# Substitutions in a minibinder against PTS transporter subunit EIIB

The target was PTS transporter subunit EIIB from Bacillales.

Target sequence: MKYEQLAKDILKNVGGKENINSVFHCITRLRFKLKDENIANTKEIEKLDGVISVIKSGGQYQVVIGNHVPDVFSAVLE

Starting binder sequence: SESPEEKVLRLVDDQIEGFRKRGPSSITREAILDVIETALQMLPGNEAAKRRALRRFKARLERLRREQ

Predicted starting complex, target first:
Amino acid sequence: MKYEQLAKDILKNVGGKENINSVFHCITRLRFKLKDENIANTKEIEKLDGVISVIKSGGQYQVVIGNHVPDVFSAVLE
Amino acid sequence: SESPEEKVLRLVDDQIEGFRKRGPSSITREAILDVIETALQMLPGNEAAKRRALRRFKARLERLRREQ
């Protein structure tokens, strides 16, 4: 499964664990509260295989994954 | 490049595939609302126009839920 690599690529491109205050998920999206959203490389994240889109809303940096979001979230937690 | 509308179609198709694989208990009212809210945030334009564009997707998901 590619979810471990996808999780690693997302973590790298949001600025690493040191830029993350918290992470959770809903049914379709990973939801990050980042210390500094300007560090995140949105263009690179949107290119990743398995990422549908990025939404910045409600003080959250949200990565739209779809039906595999629980697997990606688990991999982000390690 | 992929338009916002094409991304929404990809999301909806992905979710339907996921619901089918996980079984009927996975297709809940909460799941449908989350998909539609995500799609609304992905589309440009005013809120009413976006809601009109998404009505058929919501109806498709609701039909799938009712078949449970």

All structures and outcomes described here were predicted by computation, and none was tested experimentally.

## Step 1: E30Y and D34I

Introducing E30Y and D34I into binder helix 2 was strongly disfavored by the calculation. In the parent sequence, D34 lay against target C26 and I27, hydrogen-bonded to the I27 and T28 backbone and the T28 side chain, and formed a salt bridge with target R29. E30 only grazed target I27. The variant could not be placed reliably on the target, plausibly because isoleucine cannot replace the polar bonds of a carboxylate.

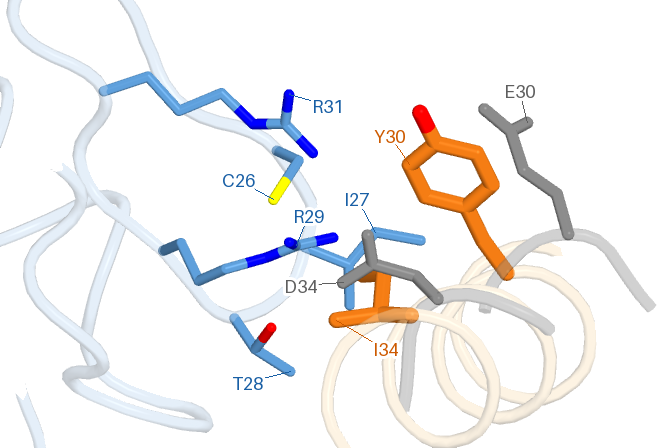
D34I and E30Y laid onto the parent pose near target C26, I27, T28 and R29, with old side chains in gray, new ones in orange and target residues in blue. Each close-up shows one of several predicted models, with close polar atoms joined by dashes; only those that persist from model to model count as bonds in the text.

## Step 2: K7Q and D14E

With K7Q and D14E in helix 1, the binder was predicted to bind worse. Q7 gained a hydrogen bond to the backbone of target I52, which K7 had scarcely reached. E14 kept a hydrogen bond from its own backbone to target N67, but lost the aspartate's packing there and its bond to the N67 backbone. Binder Q15 gained bonds to N67, while the salt bridge from D34 to target R29 disappeared. The longer acid may have fitted this loop poorly.

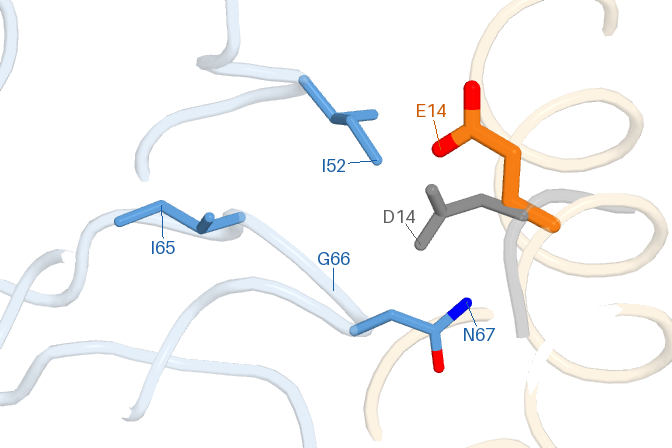
D14E beside target I65, G66 and N67.

## Step 3: L11I and Q15R

The helix 1 pair L11I and Q15R was predicted to bind far worse. Both original residues had rested on target T28, and L11 also on target I52. No dependable complex emerged for the variant. Isoleucine branches closer to the backbone than leucine, and arginine adds length and charge, so either could have disturbed the fit around T28.

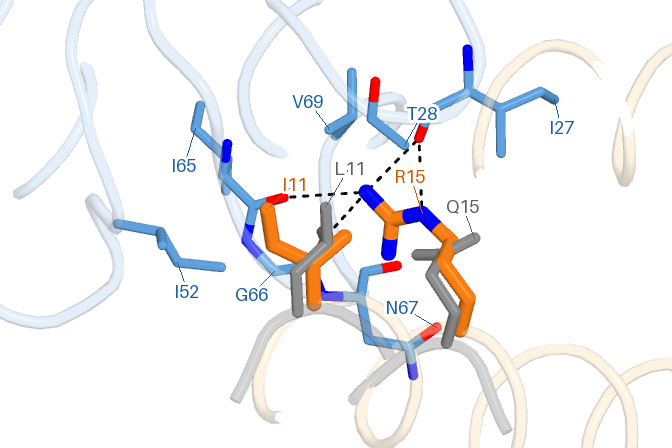
L11I and Q15R near target T28, I52, G66 and N67.

## Step 4: D14E and G18A

Combining D14E with G18A, one turn further along helix 1, was disfavored by the calculation. The new methyl group of A18 packed against target N67, but E14 lost the aspartate's hydrogen bonds to that residue, and binder Q15 left target T28. Since D14E had now fared worse with two different partners, the shorter aspartate appeared to suit the N67 loop better.

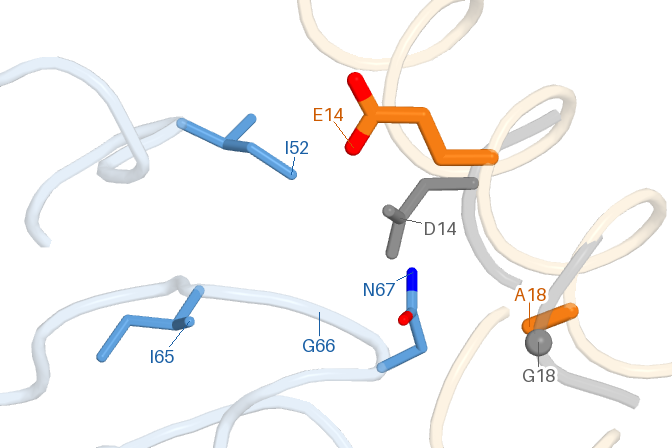
D14E and G18A with target I52, G66 and N67.

## Step 5: L11H and D34H

The variant carrying L11H in helix 1 and D34H in helix 2 was predicted to bind much worse. Its position on the target was too uncertain to assign contacts. Histidine probably suited neither site: it is more polar than the leucine that covered target I52, and lacks the negative charge that paired D34 with target R29.

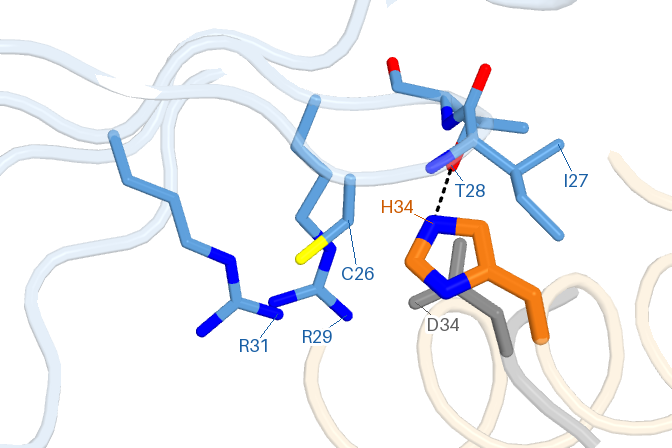
D34H next to target C26, I27, T28 and R29.

## Step 6: D34W and E37V

D34W and E37V, both in helix 2, were heavily disfavored by the calculation. E37 had made only marginal contact with target R29, whereas D34 had bonded to both R29 and the preceding loop. No reliable binding mode was found. Replacing that small acid with a bulky indole was the likelier cause, although the two substitutions were not separated.

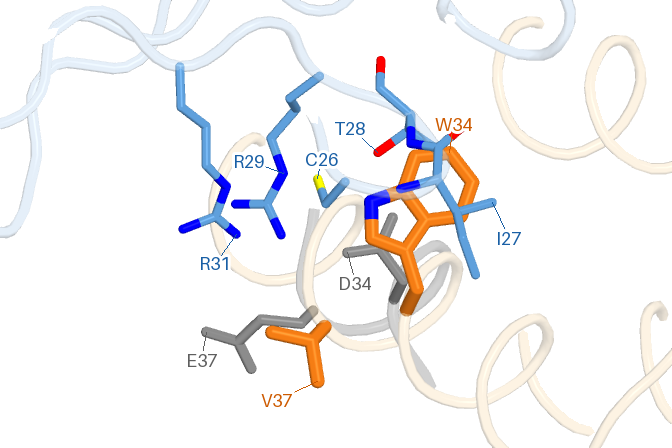
D34W and E37V superimposed on the parent pose, with target I27, T28, R29 and R31.

## Step 7: L11M and Q41E

With L11M in helix 1 and Q41E in helix 2, the design was predicted to bind far worse. M11 still met target I52 but no longer T28, while E41 stayed on target I55 and added a salt bridge to R29. Elsewhere, binder D14 lost its packing on target N67, and D34 its hydrogen bond to the target T28 side chain. These modest changes did not fully explain so large a decline, but an added salt bridge evidently did not guarantee a better prediction.

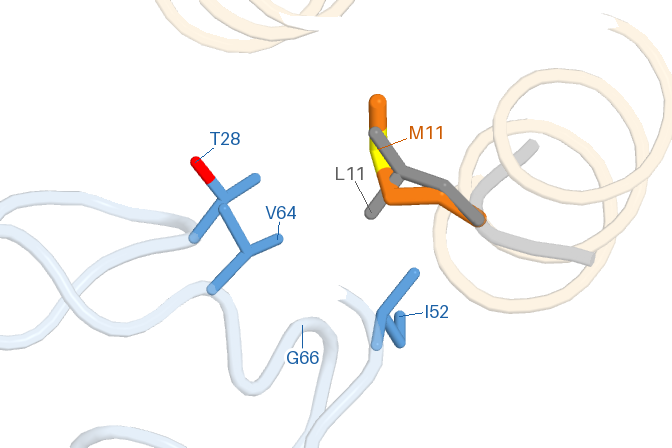
L11M among target T28, I52, V64 and G66.

## Step 8: K7R and D14S

The helix 1 substitutions K7R and D14S were disfavored by the calculation. R7 settled against target I52. S14 retained the hydrogen bond to the backbone of target N67 but not the aspartate's other contacts there. Although binder Q15 and Q41 gained hydrogen bonds, D34 lost its bond to the target T28 backbone and its salt bridge to R29. Serine thus seemed only a partial substitute for aspartate.

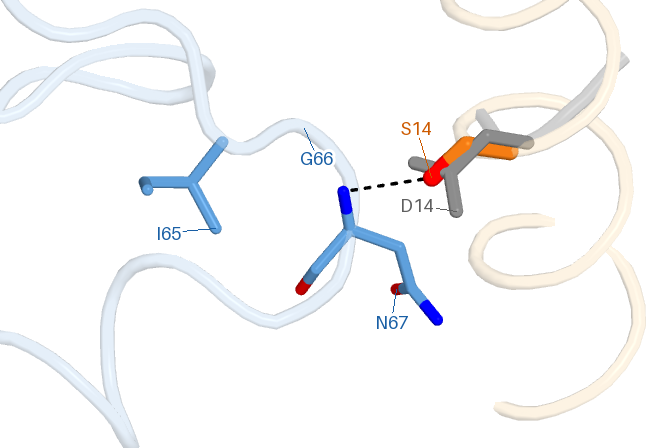
D14S alongside target I65, G66 and N67.

## Step 9: Q15M and K21R

The binder bearing Q15M and K21R in helix 1 was predicted to bind better. Q15 had packed only against target T28, whereas M15 extended across T28, G66 and N67. R21 brushed target N67 and H68, where lysine had made no lasting contact. Binder L11 exchanged target T28 for V64, and Q41 gained a hydrogen bond to target S57. The flexible, nonpolar methionine may have filled the space between the two target loops, though a contribution from R21 could not be excluded. Both substitutions were carried forward into the parent sequence.

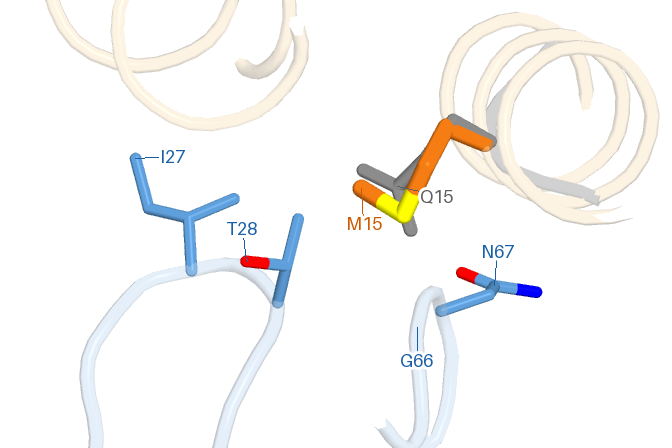
Q15M with target I27, T28, G66 and N67.

## Step 10: R10K and E30V

R10K in helix 1 and E30V in helix 2 were together neither favored nor disfavored by the calculation, and the parent sequence was kept. K10 largely withdrew from target I52, and V30 lost the contact that E30 made with target I27 in this parent. Binder L11 also left target V64, and D14 loosened its hold on target N67. The unchanged outcome suggested that the contacts at positions 10 and 30 were peripheral.

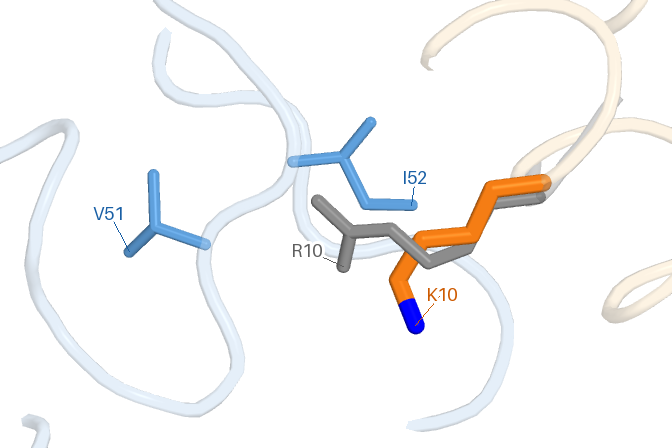
R10K beside target V51 and I52.

## Step 11: L11K and D34Q

The combination of L11K in helix 1 and D34Q in helix 2 was predicted to bind far worse. L11 had occupied a nonpolar patch formed by target I52 and V64, where burying a charged lysine would probably be costly. Glutamine can form hydrogen bonds but has neither the length nor the charge with which D34 engaged target I27, T28 and R29. The variant yielded no trustworthy complex in which to check either explanation.

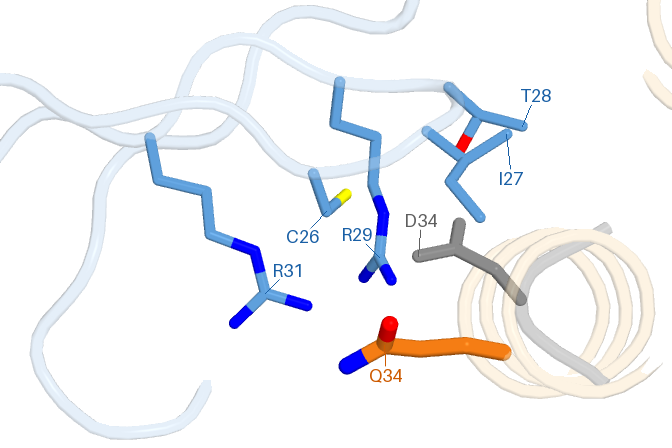
D34Q overlaid on the parent pose near target C26, I27, T28 and R29.

## Step 12: D34N and M42Q

In helix 2, D34N with M42Q was strongly disfavored by the calculation. The bound arrangement was again undefined. Asparagine nearly matches aspartate in shape, so the result hinted that the charge facing target R29 mattered. However, M42Q also put a polar amide where methionine had covered target S53 and I55, and may have shared responsibility.

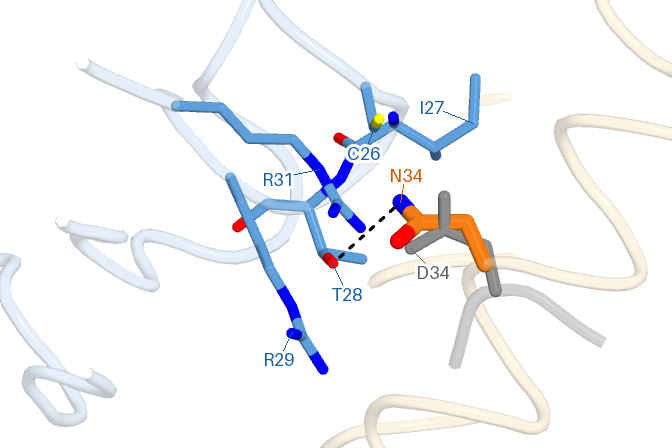
D34N with target C26, I27, T28 and R29.

## Step 13: D34A and T38I

The design with D34A and T38I, on successive turns of helix 2, was predicted to bind much worse. T38 had hydrogen-bonded to target T28 and R29 while packing against R29 and V64. The substitutions removed its hydroxyl along with the D34 carboxylate, presumably depriving T28 and R29 of their main polar partners. The variant had no convincing placement on the target.

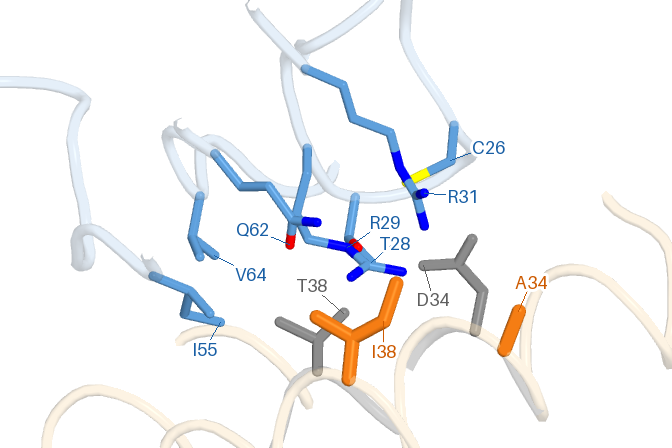
D34A and T38I laid onto the parent pose, with target C26, T28, R29 and V64.

## Step 14: G18N and A31L

G18N in helix 1 and A31L in helix 2 were sharply disfavored by the calculation. Both larger side chains met the target, N18 at N67 and L31 at I27, which alanine had already contacted. Binder R10 gained a hydrogen bond to the target I52 backbone, but L11, D14 and M15 lost packing against target V64, N67 and T28, respectively. Extra bulk at these close approaches may have displaced helix 1.

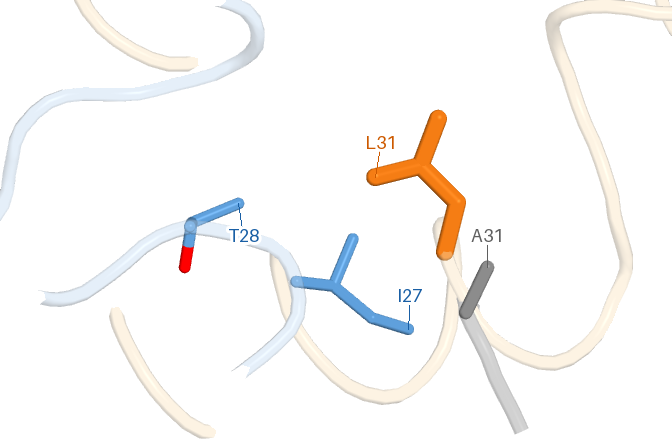
A31L next to target I27 and T28.

## Step 15: A39I and Q41L

With A39I and Q41L in helix 2, the binder was predicted to bind better. L41 gave up the glutamine's hydrogen bond to target S57 but remained against the nonpolar I55. Like the alanine before it, I39 had no persistent target contact, so any effect was probably indirect, perhaps through packing within the binder. Nearby, binder E37 gained a salt bridge to target R29. Helix 2 may have seated better, but the contacts did not reveal which substitution was responsible. Both joined Q15M and K21R in the parent sequence.

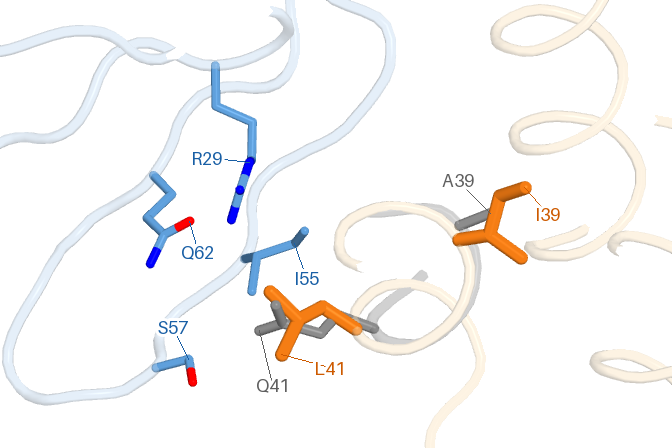
A39I and Q41L with target R29, I55, S57 and Q62.

## Step 16: R22K and E37Y

R22K in helix 1 together with E37Y in helix 2 was strongly disfavored by the calculation. In the updated parent sequence, R22 hydrogen-bonded to target N67, and E37 formed salt bridges with target R29 and R31. The variant could not be positioned with confidence. An uncharged tyrosine probably complemented the two arginines poorly, and the shorter lysine may also have failed to reach N67.

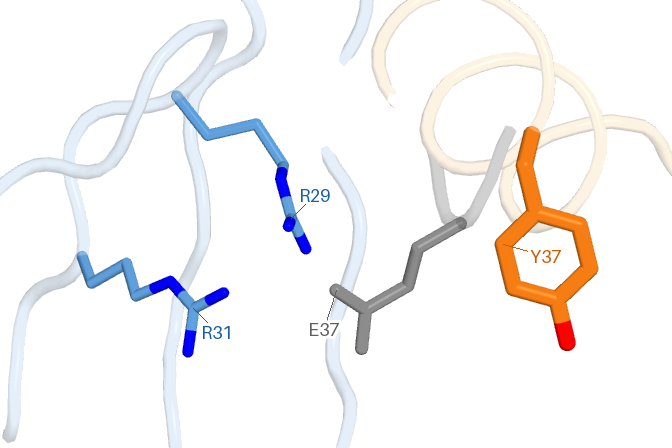
E37Y superimposed on the parent pose beside target R29 and R31.

## Step 17: R10E and L41N

The variant with R10E in helix 1 and L41N in helix 2 was predicted to bind about as well as the parent sequence, which was retained. E10 still lay against target I52 despite the charge reversal, and N41 against target I55. Binder D34 lost its bond to the target T28 backbone, and M42 its contact with target V64. Both substituted positions appeared tolerant, which argued against attributing the gain in step 15 simply to the hydrophobicity of leucine.

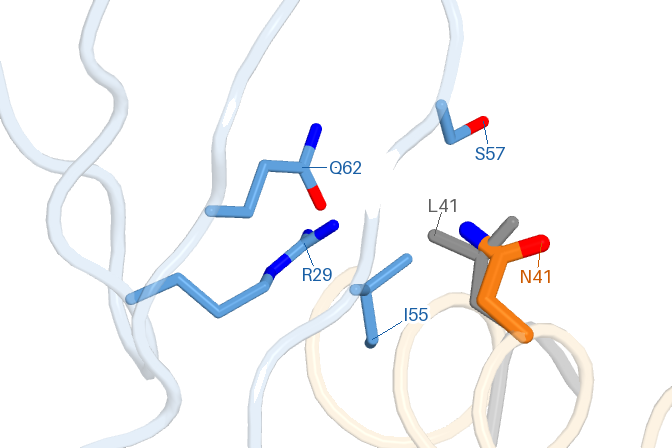
L41N near target R29, I55, S57 and Q62.

## Step 18: R10K and G18N

The helix 1 pair R10K and G18N was predicted to bind worse. K10 kept only a glancing contact with target I52, while N18 packed against target N67. Binder R21 replaced R22 as a hydrogen-bond partner of N67, and L11 lost target V64. Because R10K had been tolerated in step 10, the loss of glycine was the more plausible cause, although the backgrounds differed.

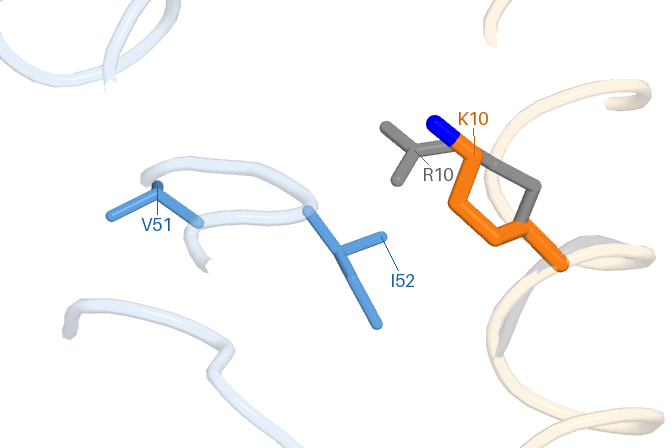
R10K with target V51 and I52.

## Step 19: R10K and E37I

Pairing R10K in helix 1 with E37I in helix 2 was heavily disfavored by the calculation. R10 had rested on target I52, and E37 had bridged target R29 and R31, which isoleucine cannot do. No reliable complex was obtained. The milder outcomes of the other R10K variants, together with step 16, pointed to the missing acid at position 37.

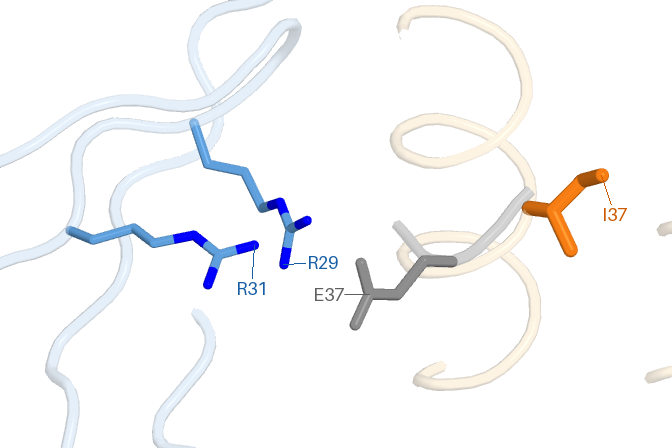
E37I overlaid on the parent pose near target R29 and R31.

## The design with Q15M, K21R, A39I and Q41L

The best design arose in step 15, carried Q15M, K21R, A39I and Q41L, and was predicted to bind far better than the starting sequence. Its interface was modelled with confidence.

Final binder sequence: SESPEEKVLRLVDDMIEGFRRRGPSSITREAILDVIETILLMLPGNEAAKRRALRRFKARLERLRREQ

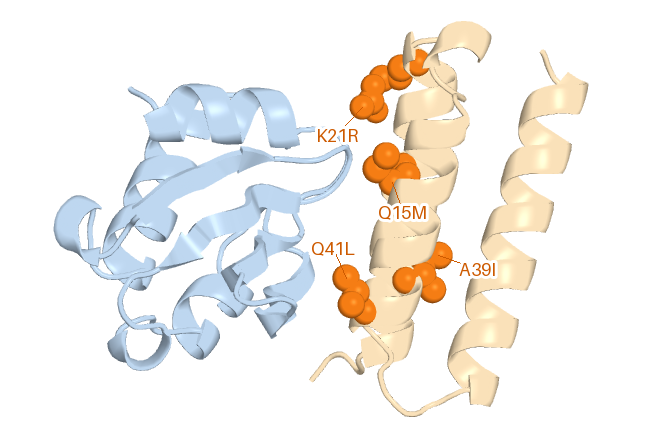
The whole final complex, with the target in pale blue, the binder in pale orange and the side chains that differ from the start as orange spheres.

## What the predictions favored against this target

On binder helix 2, the predictions favored a polar cluster facing the target segment from C26 to R31. It comprised a short acid at position 34 for the loop backbone and R29, an acid at 37 for R29 and R31, and threonine at 38 for T28 and R29. Every variant lacking one of these fared far worse, although each also carried a second substitution. Beside this cluster, binder M42 covered target I55 and V64.

On helix 1, the predictions favored leucine at 11 against target I52 and V64, aspartate at 14 against target N67, and methionine at 15 across target T28, G66 and N67. The benefit of M15 was seen only together with R21, and that of I39 only together with L41. Binder positions 10, 30 and 41 appeared the most open to change, although glutamate at 41 belonged to a strongly disfavored pair.

The predictions argued against removing the acids at 34 and 37 or the hydroxyl at 38, replacing L11 even with a similar residue, lengthening or shortening D14, and enlarging the small residues G18 and A31.